Researcher: The target is the Secretion system C-terminal sorting domain-containing protein: MKHLYLILLFFISTMAFSQQKTSAGEIEGLSVYPNPVTNGKVFIKTKDNSPKKIMIFDVFGGSLLETTILGSELNLGNLDAGVYMIRIFEKDKVATRKLIVK

The starting minibinder is: SPEDDEQEFQEVLIDAMMDQAEELAKMLIKIKKKKKKKKKKKKGGGDAEARLLEKLMKLAAVLQRLMKQQPGNARVRIVLNFVKFLIFVLLFG

Structure prediction before any mutation:
């Protein structure tokens, strides 16, 4: 067990070495919060504050939710705790963020 | 640009898969600790191991598809190797 834990820490350290590239600049002022989500509700704010199409995916390729919001509030309903991706379309721009649900 | 948008999606996907693999690793550690602490025979642990193996196998399958699409992507290879290691430990550790 102790050796297993040390080996796992080594793998996690090597994965942290790989830096993620973000393209947040395409939708100005994009903020998705809270993250992690604890009460089934997330806020998606942008500078334009225009209608936004939202898609949520799991990591296995499943599309779980597709909706359009006019303001900033998105209700996640009964999504299980887990790691998800949220894709946000506003006007002719798109952004993707990791979403953690607790 | 559409190419940048797709690359962003793939990078976020890989990052999310790394987090998922880490959560599954924590589950594996918990399962192994329970077996080490208890010397009595117990069948309940078998269901948790089966669910964990299923999730690891599904994650490996997605990572293998990404490897075929992006054969030079070191991040995908690292996460896939980590998931393969977790499967090995679950089955043989």
């Amino acid at each position: 067990m102790k050796h297993l834990y040390l080996i796992l820490l080594f793998f996690i350290s090597t994965m942290a070495f790989s830096q993620q590239k973000t393209s947040a600049g395409e939708i100005e002022g994009l903020s998705v919060y809270p993250n992690p989500v604890t009460n089934g509700k997330v806020f998606i704010k942008t500078k334009d504050n225009s209608p936004k199409k939202i898609m949520i995916f799991d990591v296995f390729g499943g599309s779980l939710l597709e909706t359009t919001i006019l303001g900033s509030e998105l209700n996640l309903g009964n999504l299980d705790a887990g790691v998800y991706m949220i894709r946000i379309f506003e006007k002719d721009k798109v952004a993707t963020r990791k979403l953690i649900v607790k | 640009s559409p190419e940048d948008d797709e690359q962003e999606f793939q990078e976020v996907l890989i990052d999310a898969m790394m987090d998922q693999a880490e959560e599954l690793a924590k589950m594996l550690i918990k399962i192994k600790k329970k077996k080490k602490k208890k010397k009595k025979k117990k069948k309940g642990g078998g269901d948790a191991e089966a669910r964990l193996l299923e999730k690891l196998m599904k994650l490996a399958a997605v990572l293998q598809r990404l490897m075929k699409q992006q054969p030079g992507n070191a991040r995908v290879r690292i996460v896939l190797n980590f998931v393969k290691f977790l499967i090995f430990v679950l089955l043989f550790g």

Modeller: All structures and shifts in binding described here are computed predictions, not measurements.

Researcher: What does the first trial, Asp4→Glu/Lys58→Val in the binder, do?

Modeller: Predicted binding is about the same, so the starting sequence remains the working design. Binder Asp4 has no steady contact, while Glu4 sits near the like charge of target Glu26. On binder helix 2, valine rests against target Phe60 as lysine does, suggesting that this contact needs no positive charge.

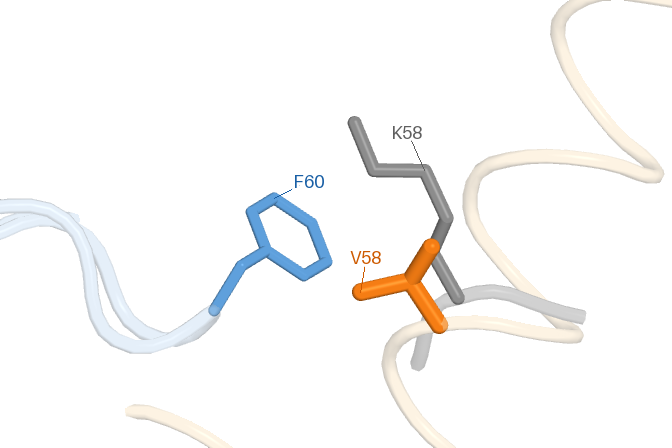
Binder Lys58→Val beside target Phe60, with the old side chain gray, the new one orange and the target blue. Here and below, any dashes link polar atoms that lie close in one sampled model; only those that persist from model to model count as bonds in the text.

Researcher: What about Phe9→Glu/Leu59→Glu?

Modeller: The pair is expected to hurt and is dropped. On binder helix 1, Phe9 lies against the target's strand residues Phe57, Met85, Arg87 and Thr96. Glutamate forms a salt bridge with that arginine but gives up target Phe57, while binder Glu59 only grazes target Phe60, which leucine packs against. Burying a carboxylate is costly, so charge may suit these largely nonpolar sites poorly.

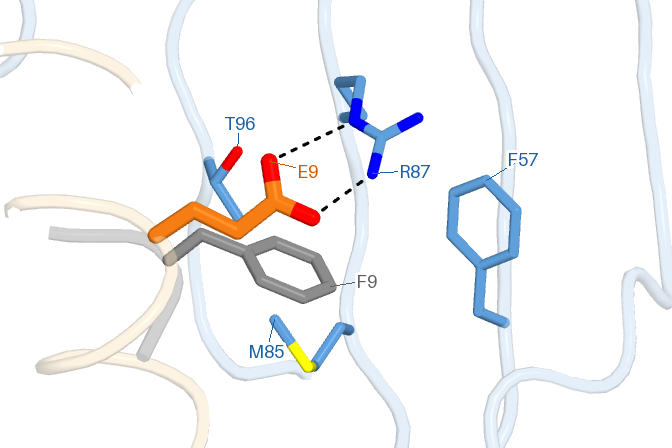
Binder Phe9→Glu with target Phe57, Met85, Arg87 and Thr96.

Researcher: And Phe9→Ile/Ile29→Met?

Modeller: The calculation strongly disfavors it. Binder Met29 keeps isoleucine's contacts with target Tyr5 and Leu8, but binder Ile9 reaches only target Arg87, whose salt bridge to binder Glu6 disappears. Being hydrophobic may not suffice at position 9, since a branched side chain cannot cover the same surface as a ring.

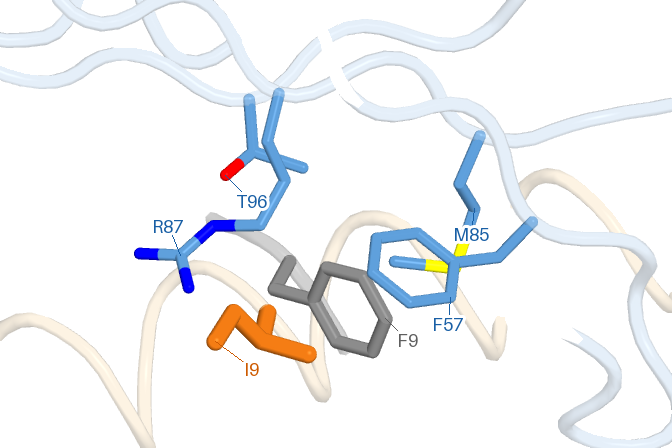
Binder Phe9→Ile with target Phe57, Met85, Arg87 and Thr96.

Researcher: How does Gln20→Tyr/Val62→Ala fare?

Modeller: It is predicted to improve binding, and both changes enter the working design. Tyrosine takes over glutamine's contact with target Val59, and alanine takes over valine's with target Phe60, both in a loop. Binder Phe9 loses target Thr96, and binder Met17 eases off target Val59. The new sizes may fit the loop better, but the contacts neither explain the gain nor single out either change.

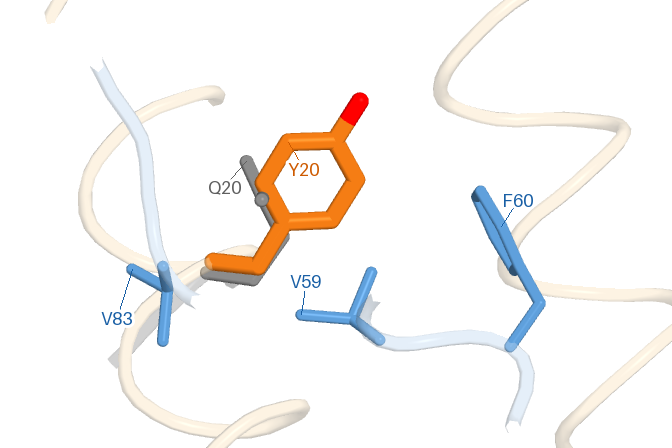
Binder Gln20→Tyr near target Val59, Phe60 and Val83.

Researcher: What happens with Asp19→Gly/Leu59→Met on that background?

Modeller: This variant is less likely to bind, by the model, and is set aside. Binder Asp19 lies against target Val83 and Lys98 and pairs with the lysine's charge; glycine does none of this and generally weakens helices. Binder Met59 also makes scant contact with target Phe60 compared with leucine. Either loss could matter.

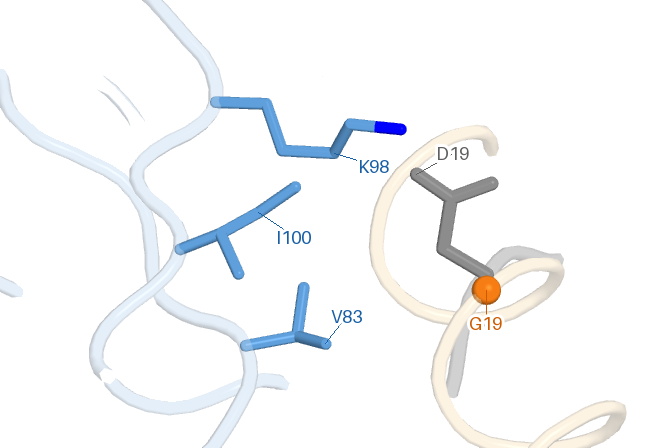
Binder Asp19→Gly near target Val83, Lys98 and Ile100.

Researcher: What is the prediction for Glu6→Ser/Glu11→Lys?

Modeller: Together they are predicted to destabilize the complex. Serine cannot keep binder Glu6's salt bridge with target Arg87. Binder Glu11 merely brushes target Thr22, and lysine finds no steady partner. The lost salt bridge is a plausible cause, though both changes also make the binder less negative near a positively charged target surface.

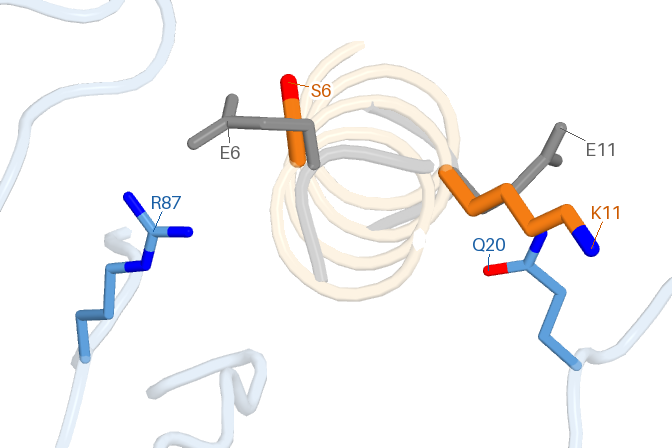
Binder Glu6→Ser/Glu11→Lys with target Gln20 and Arg87, the old binder overlaid on the new pose.

Researcher: How about Phe9→Tyr/Val12→His?

Modeller: That is expected to hurt badly. Tyrosine preserves the ring's contacts with target Phe57, Met85 and Arg87. Binder Val12 nestles among target Met85, Thr96, Arg97 and Lys98, whereas histidine loses the arginine and lysine. It hydrogen-bonds to the backbone of target Thr96, and binder Glu8 stops doing so. Histidine may be too bulky here, though tyrosine's hydroxyl could also contribute.

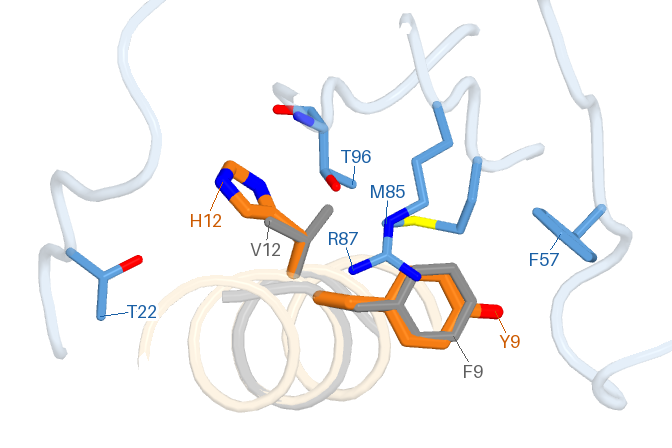
Binder Phe9→Tyr/Val12→His overlaid near target Thr22, Phe57, Met85, Arg87 and Thr96.

Researcher: What comes of Glu8→Ser/Ala16→Phe?

Modeller: Binding is predicted to be severely impaired. Serine loses binder Glu8's hydrogen bond to the target Thr96 backbone and its salt bridge with target Arg97. Binder Phe16 extends beyond alanine's contact with target Lys98 to target Val59, Val83, Tyr84 and Met85, but binder Val12 and Leu13 lose some packing. The ring might wedge the helix away, compounding the loss at position 8.

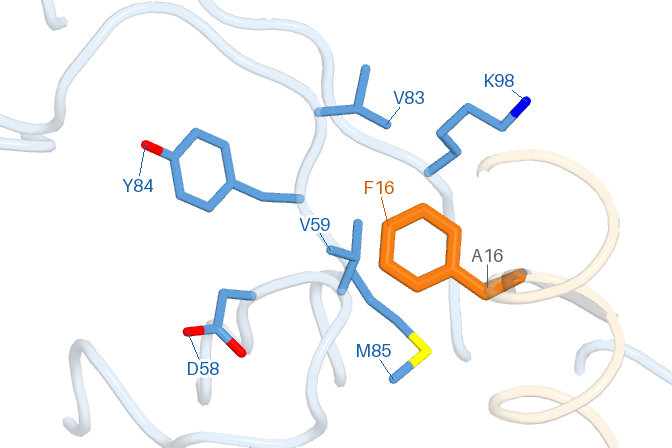
Binder Ala16→Phe overlaid near target Val59, Val83, Tyr84, Met85 and Lys98.

Researcher: And the trial with Glu8→Asp/Leu13→Ile?

Modeller: It is heavily disfavored by the calculation. Aspartate leaves target Thr96 and Arg97 for a salt bridge with target Lys21 and contact with target Ala24. Isoleucine retains leucine's contact with target Met85 but misses target Val59. Both changes preserve chemical class, which suggests that reach and branching matter along this helix face.

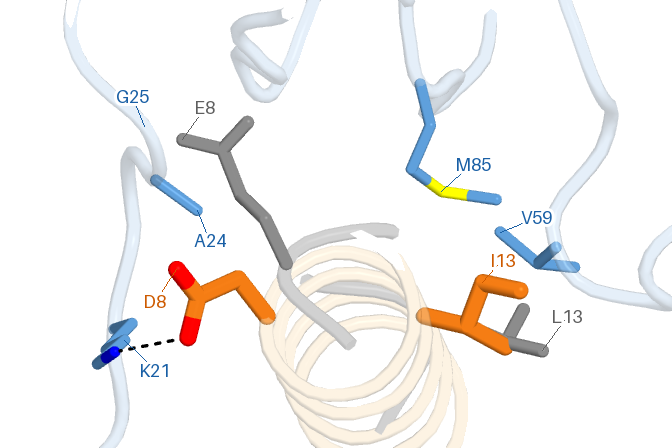
Binder Glu8→Asp/Leu13→Ile overlaid near target Lys21, Ala24, Val59 and Met85.

Researcher: Where does Phe9→Gln/Met17→Phe land?

Modeller: By the model, it is far less likely to bind. Glutamine hydrogen-bonds to target Arg87 but abandons target Phe57 and Met85. Binder Phe17 settles against target Val59 and Phe60, which methionine only skims, while binder Tyr20 loses that valine. The added loop contact apparently cannot make up for what is lost.

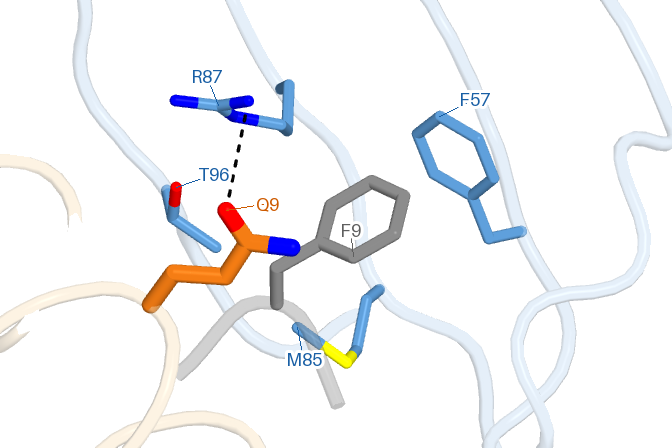
Binder Phe9→Gln with target Phe57, Met85, Arg87 and Thr96.

Researcher: What does Glu11→Asp/Lys58→Arg do?

Modeller: The calculation is essentially indifferent, so the working design stands. Aspartate gives up a faint contact with target Thr22, and arginine lies against target Phe60 as lysine does. Binder Ala16 loses target Lys98, with no evident net cost.

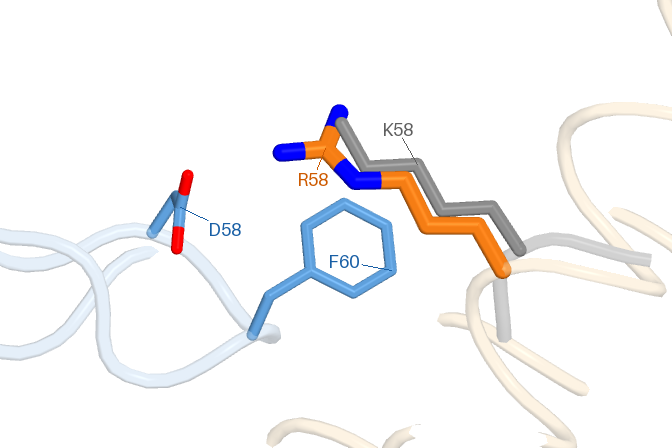
Binder Lys58→Arg beside target Asp58 and Phe60.

Researcher: And Glu11→Leu/Asp19→Asn?

Modeller: The pair is expected neither to help nor to hurt, and is not kept. Binder Leu11 stays peripheral, brushing target Gln20 and Lys21 instead of Thr22. Asparagine retains aspartate's packing against target Val83 and Lys98, replacing the salt bridge with a hydrogen bond. A neutral polar partner may therefore be enough for that lysine.

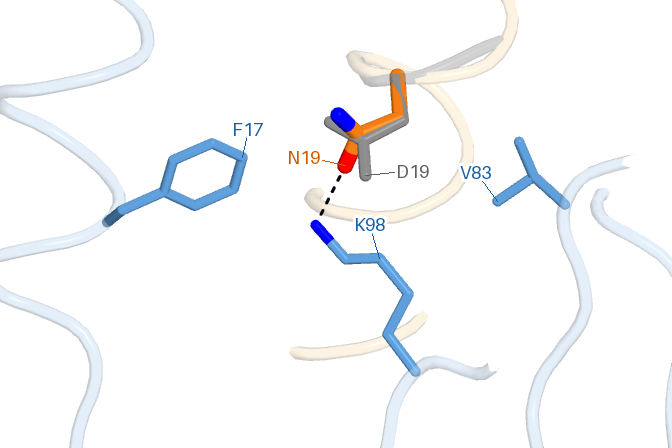
Binder Asp19→Asn overlaid near target Phe17, Val83 and Lys98.

Researcher: How does Glu8→Arg/Lys58→Phe compare?

Modeller: It is predicted to impair binding. Binder Arg8 leaves glutamate's partners, target Thr96 and Arg97, to touch target Ala24 and pair with target Glu26. Binder position 58 still meets target Phe60. The charge reversal beside target Arg97 seems the likelier cause, although this trial does not isolate it.

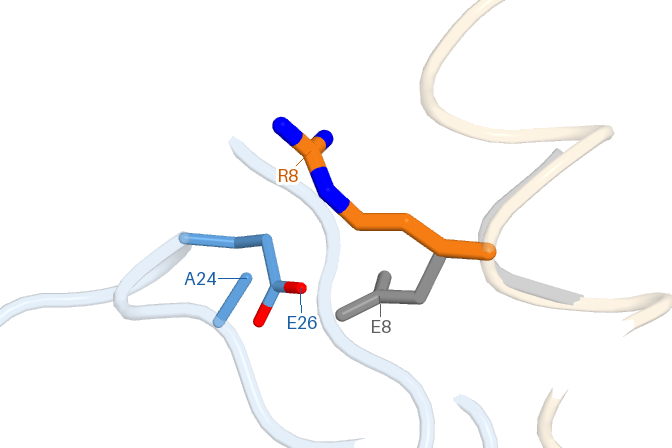
Binder Glu8→Arg overlaid near target Ala24 and Glu26.

Researcher: What about Val12→Thr/Lys58→Arg?

Modeller: The predicted stability of the complex hardly moves, and neither change is carried forward. Threonine, shaped much like valine, keeps the contacts with target Met85, Thr96, Arg97 and Lys98, and arginine again meets target Phe60. Taken with the histidine variant, this suggests that compact shape counts for more than strict hydrophobicity at binder position 12.

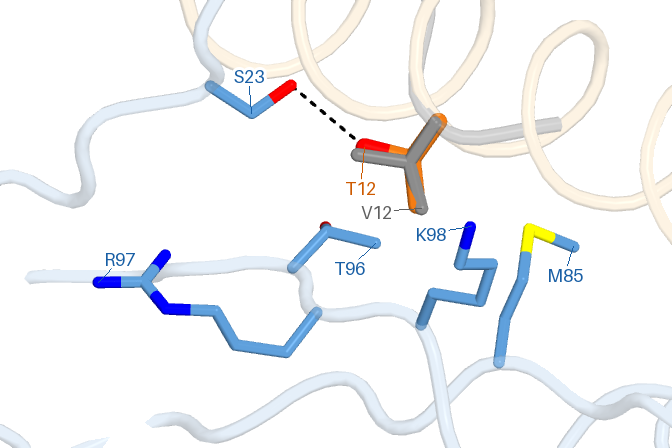
Binder Val12→Thr overlaid near target Met85, Thr96, Arg97 and Lys98.

Researcher: What follows from Leu13→Glu/Lys58→Leu?

Modeller: The calculation disfavors this combination. Binder Glu13 stays against target Met85 but loses leucine's contact with target Val59, while binder Leu58 maintains the contact with target Phe60. One reading is that the carboxylate is partly shielded from water without gaining a polar partner.

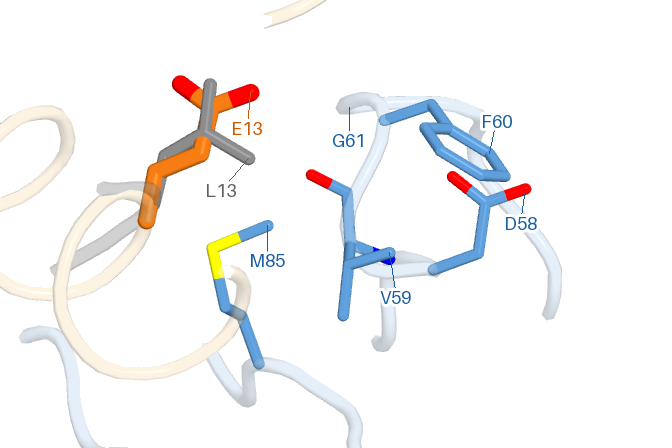
Binder Leu13→Glu with target Asp58, Val59, Phe60, Gly61 and Met85.

Researcher: And Glu11→Asp/Leu13→Gln?

Modeller: These changes are predicted to stabilize the complex, and both join the working design. Binder Gln13 keeps target Met85 and trades leucine's packing against target Val59 for hydrogen bonds to the backbone of target Val59 and Phe60. Its amide can donate hydrogen bonds, unlike charged glutamate or isoleucine's side chain. Binder Met17 settles onto the same loop, and binder Phe9 regains target Thr96. Binder Asp11 loses a light touch on target Thr22 and also appears in an earlier neutral pair, so glutamine is the likelier contributor, though it is never tested alone.

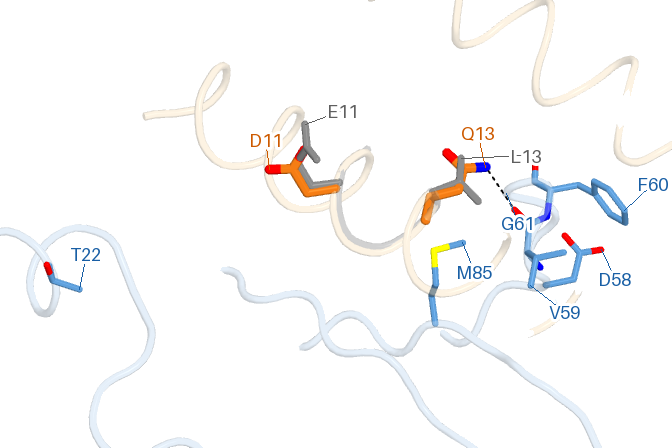
Binder Glu11→Asp/Leu13→Gln with target Thr22, Val59, Phe60 and Met85.

Researcher: From there, what does Phe9→Pro/Ala62→Ile do?

Modeller: It is expected to hurt greatly. Proline scarcely reaches target Arg87 and Thr96 and loses target Phe57 and Met85, while isoleucine keeps alanine's contact with target Phe60. Hydrogen bonds from binder Asp5 to target Arg87 and from binder Glu8 to target Thr96 also vanish, consistent with proline distorting the helix.

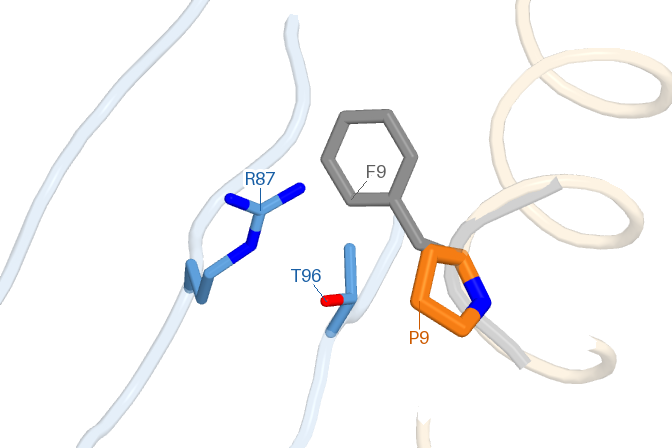
Binder Phe9→Pro overlaid near target Arg87 and Thr96.

Researcher: How does Phe9→Asn/Tyr20→Leu fare?

Modeller: The model makes it less likely to bind than the working design. Of the phenylalanine's partners, asparagine retains only target Arg87. Leucine just skims target Val59 and Phe60, whereas tyrosine rests on that valine, and binder Gln13 loses its hydrogen bond to target Phe60. Smaller side chains may leave both strands and loop less well covered.

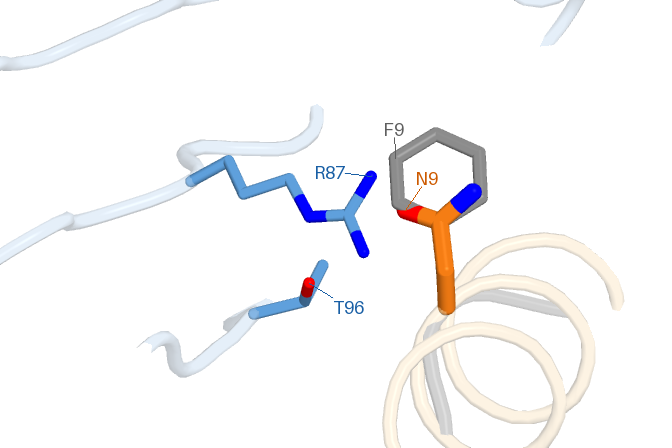
Binder Phe9→Asn overlaid near target Arg87 and Thr96.

Researcher: Which design is best overall?

Modeller: The one carrying Glu11→Asp/Leu13→Gln/Gln20→Tyr/Val62→Ala. The calculation favors it over the start, and its interface is confidently predicted. Its sequence is: SPEDDEQEFQDVQIDAMMDYAEELAKMLIKIKKKKKKKKKKKKGGGDAEARLLEKLMKLAAALQRLMKQQPGNARVRIVLNFVKFLIFVLLFG

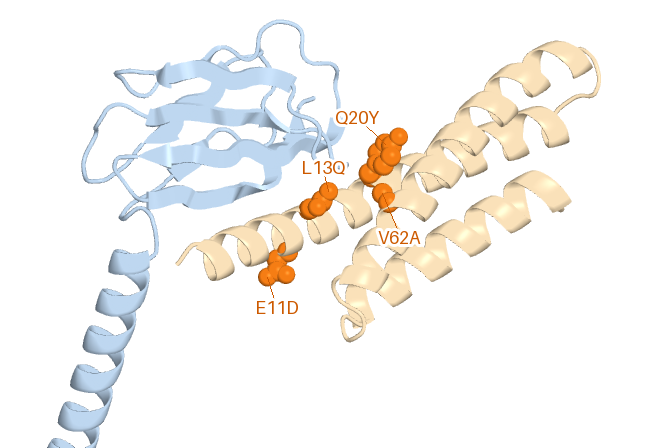
The final complex, with the target pale blue, the binder pale orange and side chains that differ from the start as orange spheres.

Researcher: What does this target want from a binder?

Modeller: The changes come in pairs, so individual preferences are inferences. The predictions favor a helix laid against the target's strands, with glutamate at binder position 8 reaching target Thr96 and Arg97, phenylalanine at 9 covering target Phe57, Met85 and Arg87, and a compact valine or threonine at 12. Aspartate or asparagine at binder position 19 suits target Lys98.

At the target's Val59 and Phe60 loop, they favor binder Gln13 for backbone hydrogen bonds, surrounded by packing from binder Met17, Tyr20, Leu59 and Ala62. Binder positions 11 and 58 appear more tolerant.

On the binder, the predictions argue against replacing Phe9, shortening Glu8 or reversing its charge, adding bulk at 12 or 16, placing a carboxylate at 13 or 59, and cutting Glu6 back to serine or Asp19 to glycine.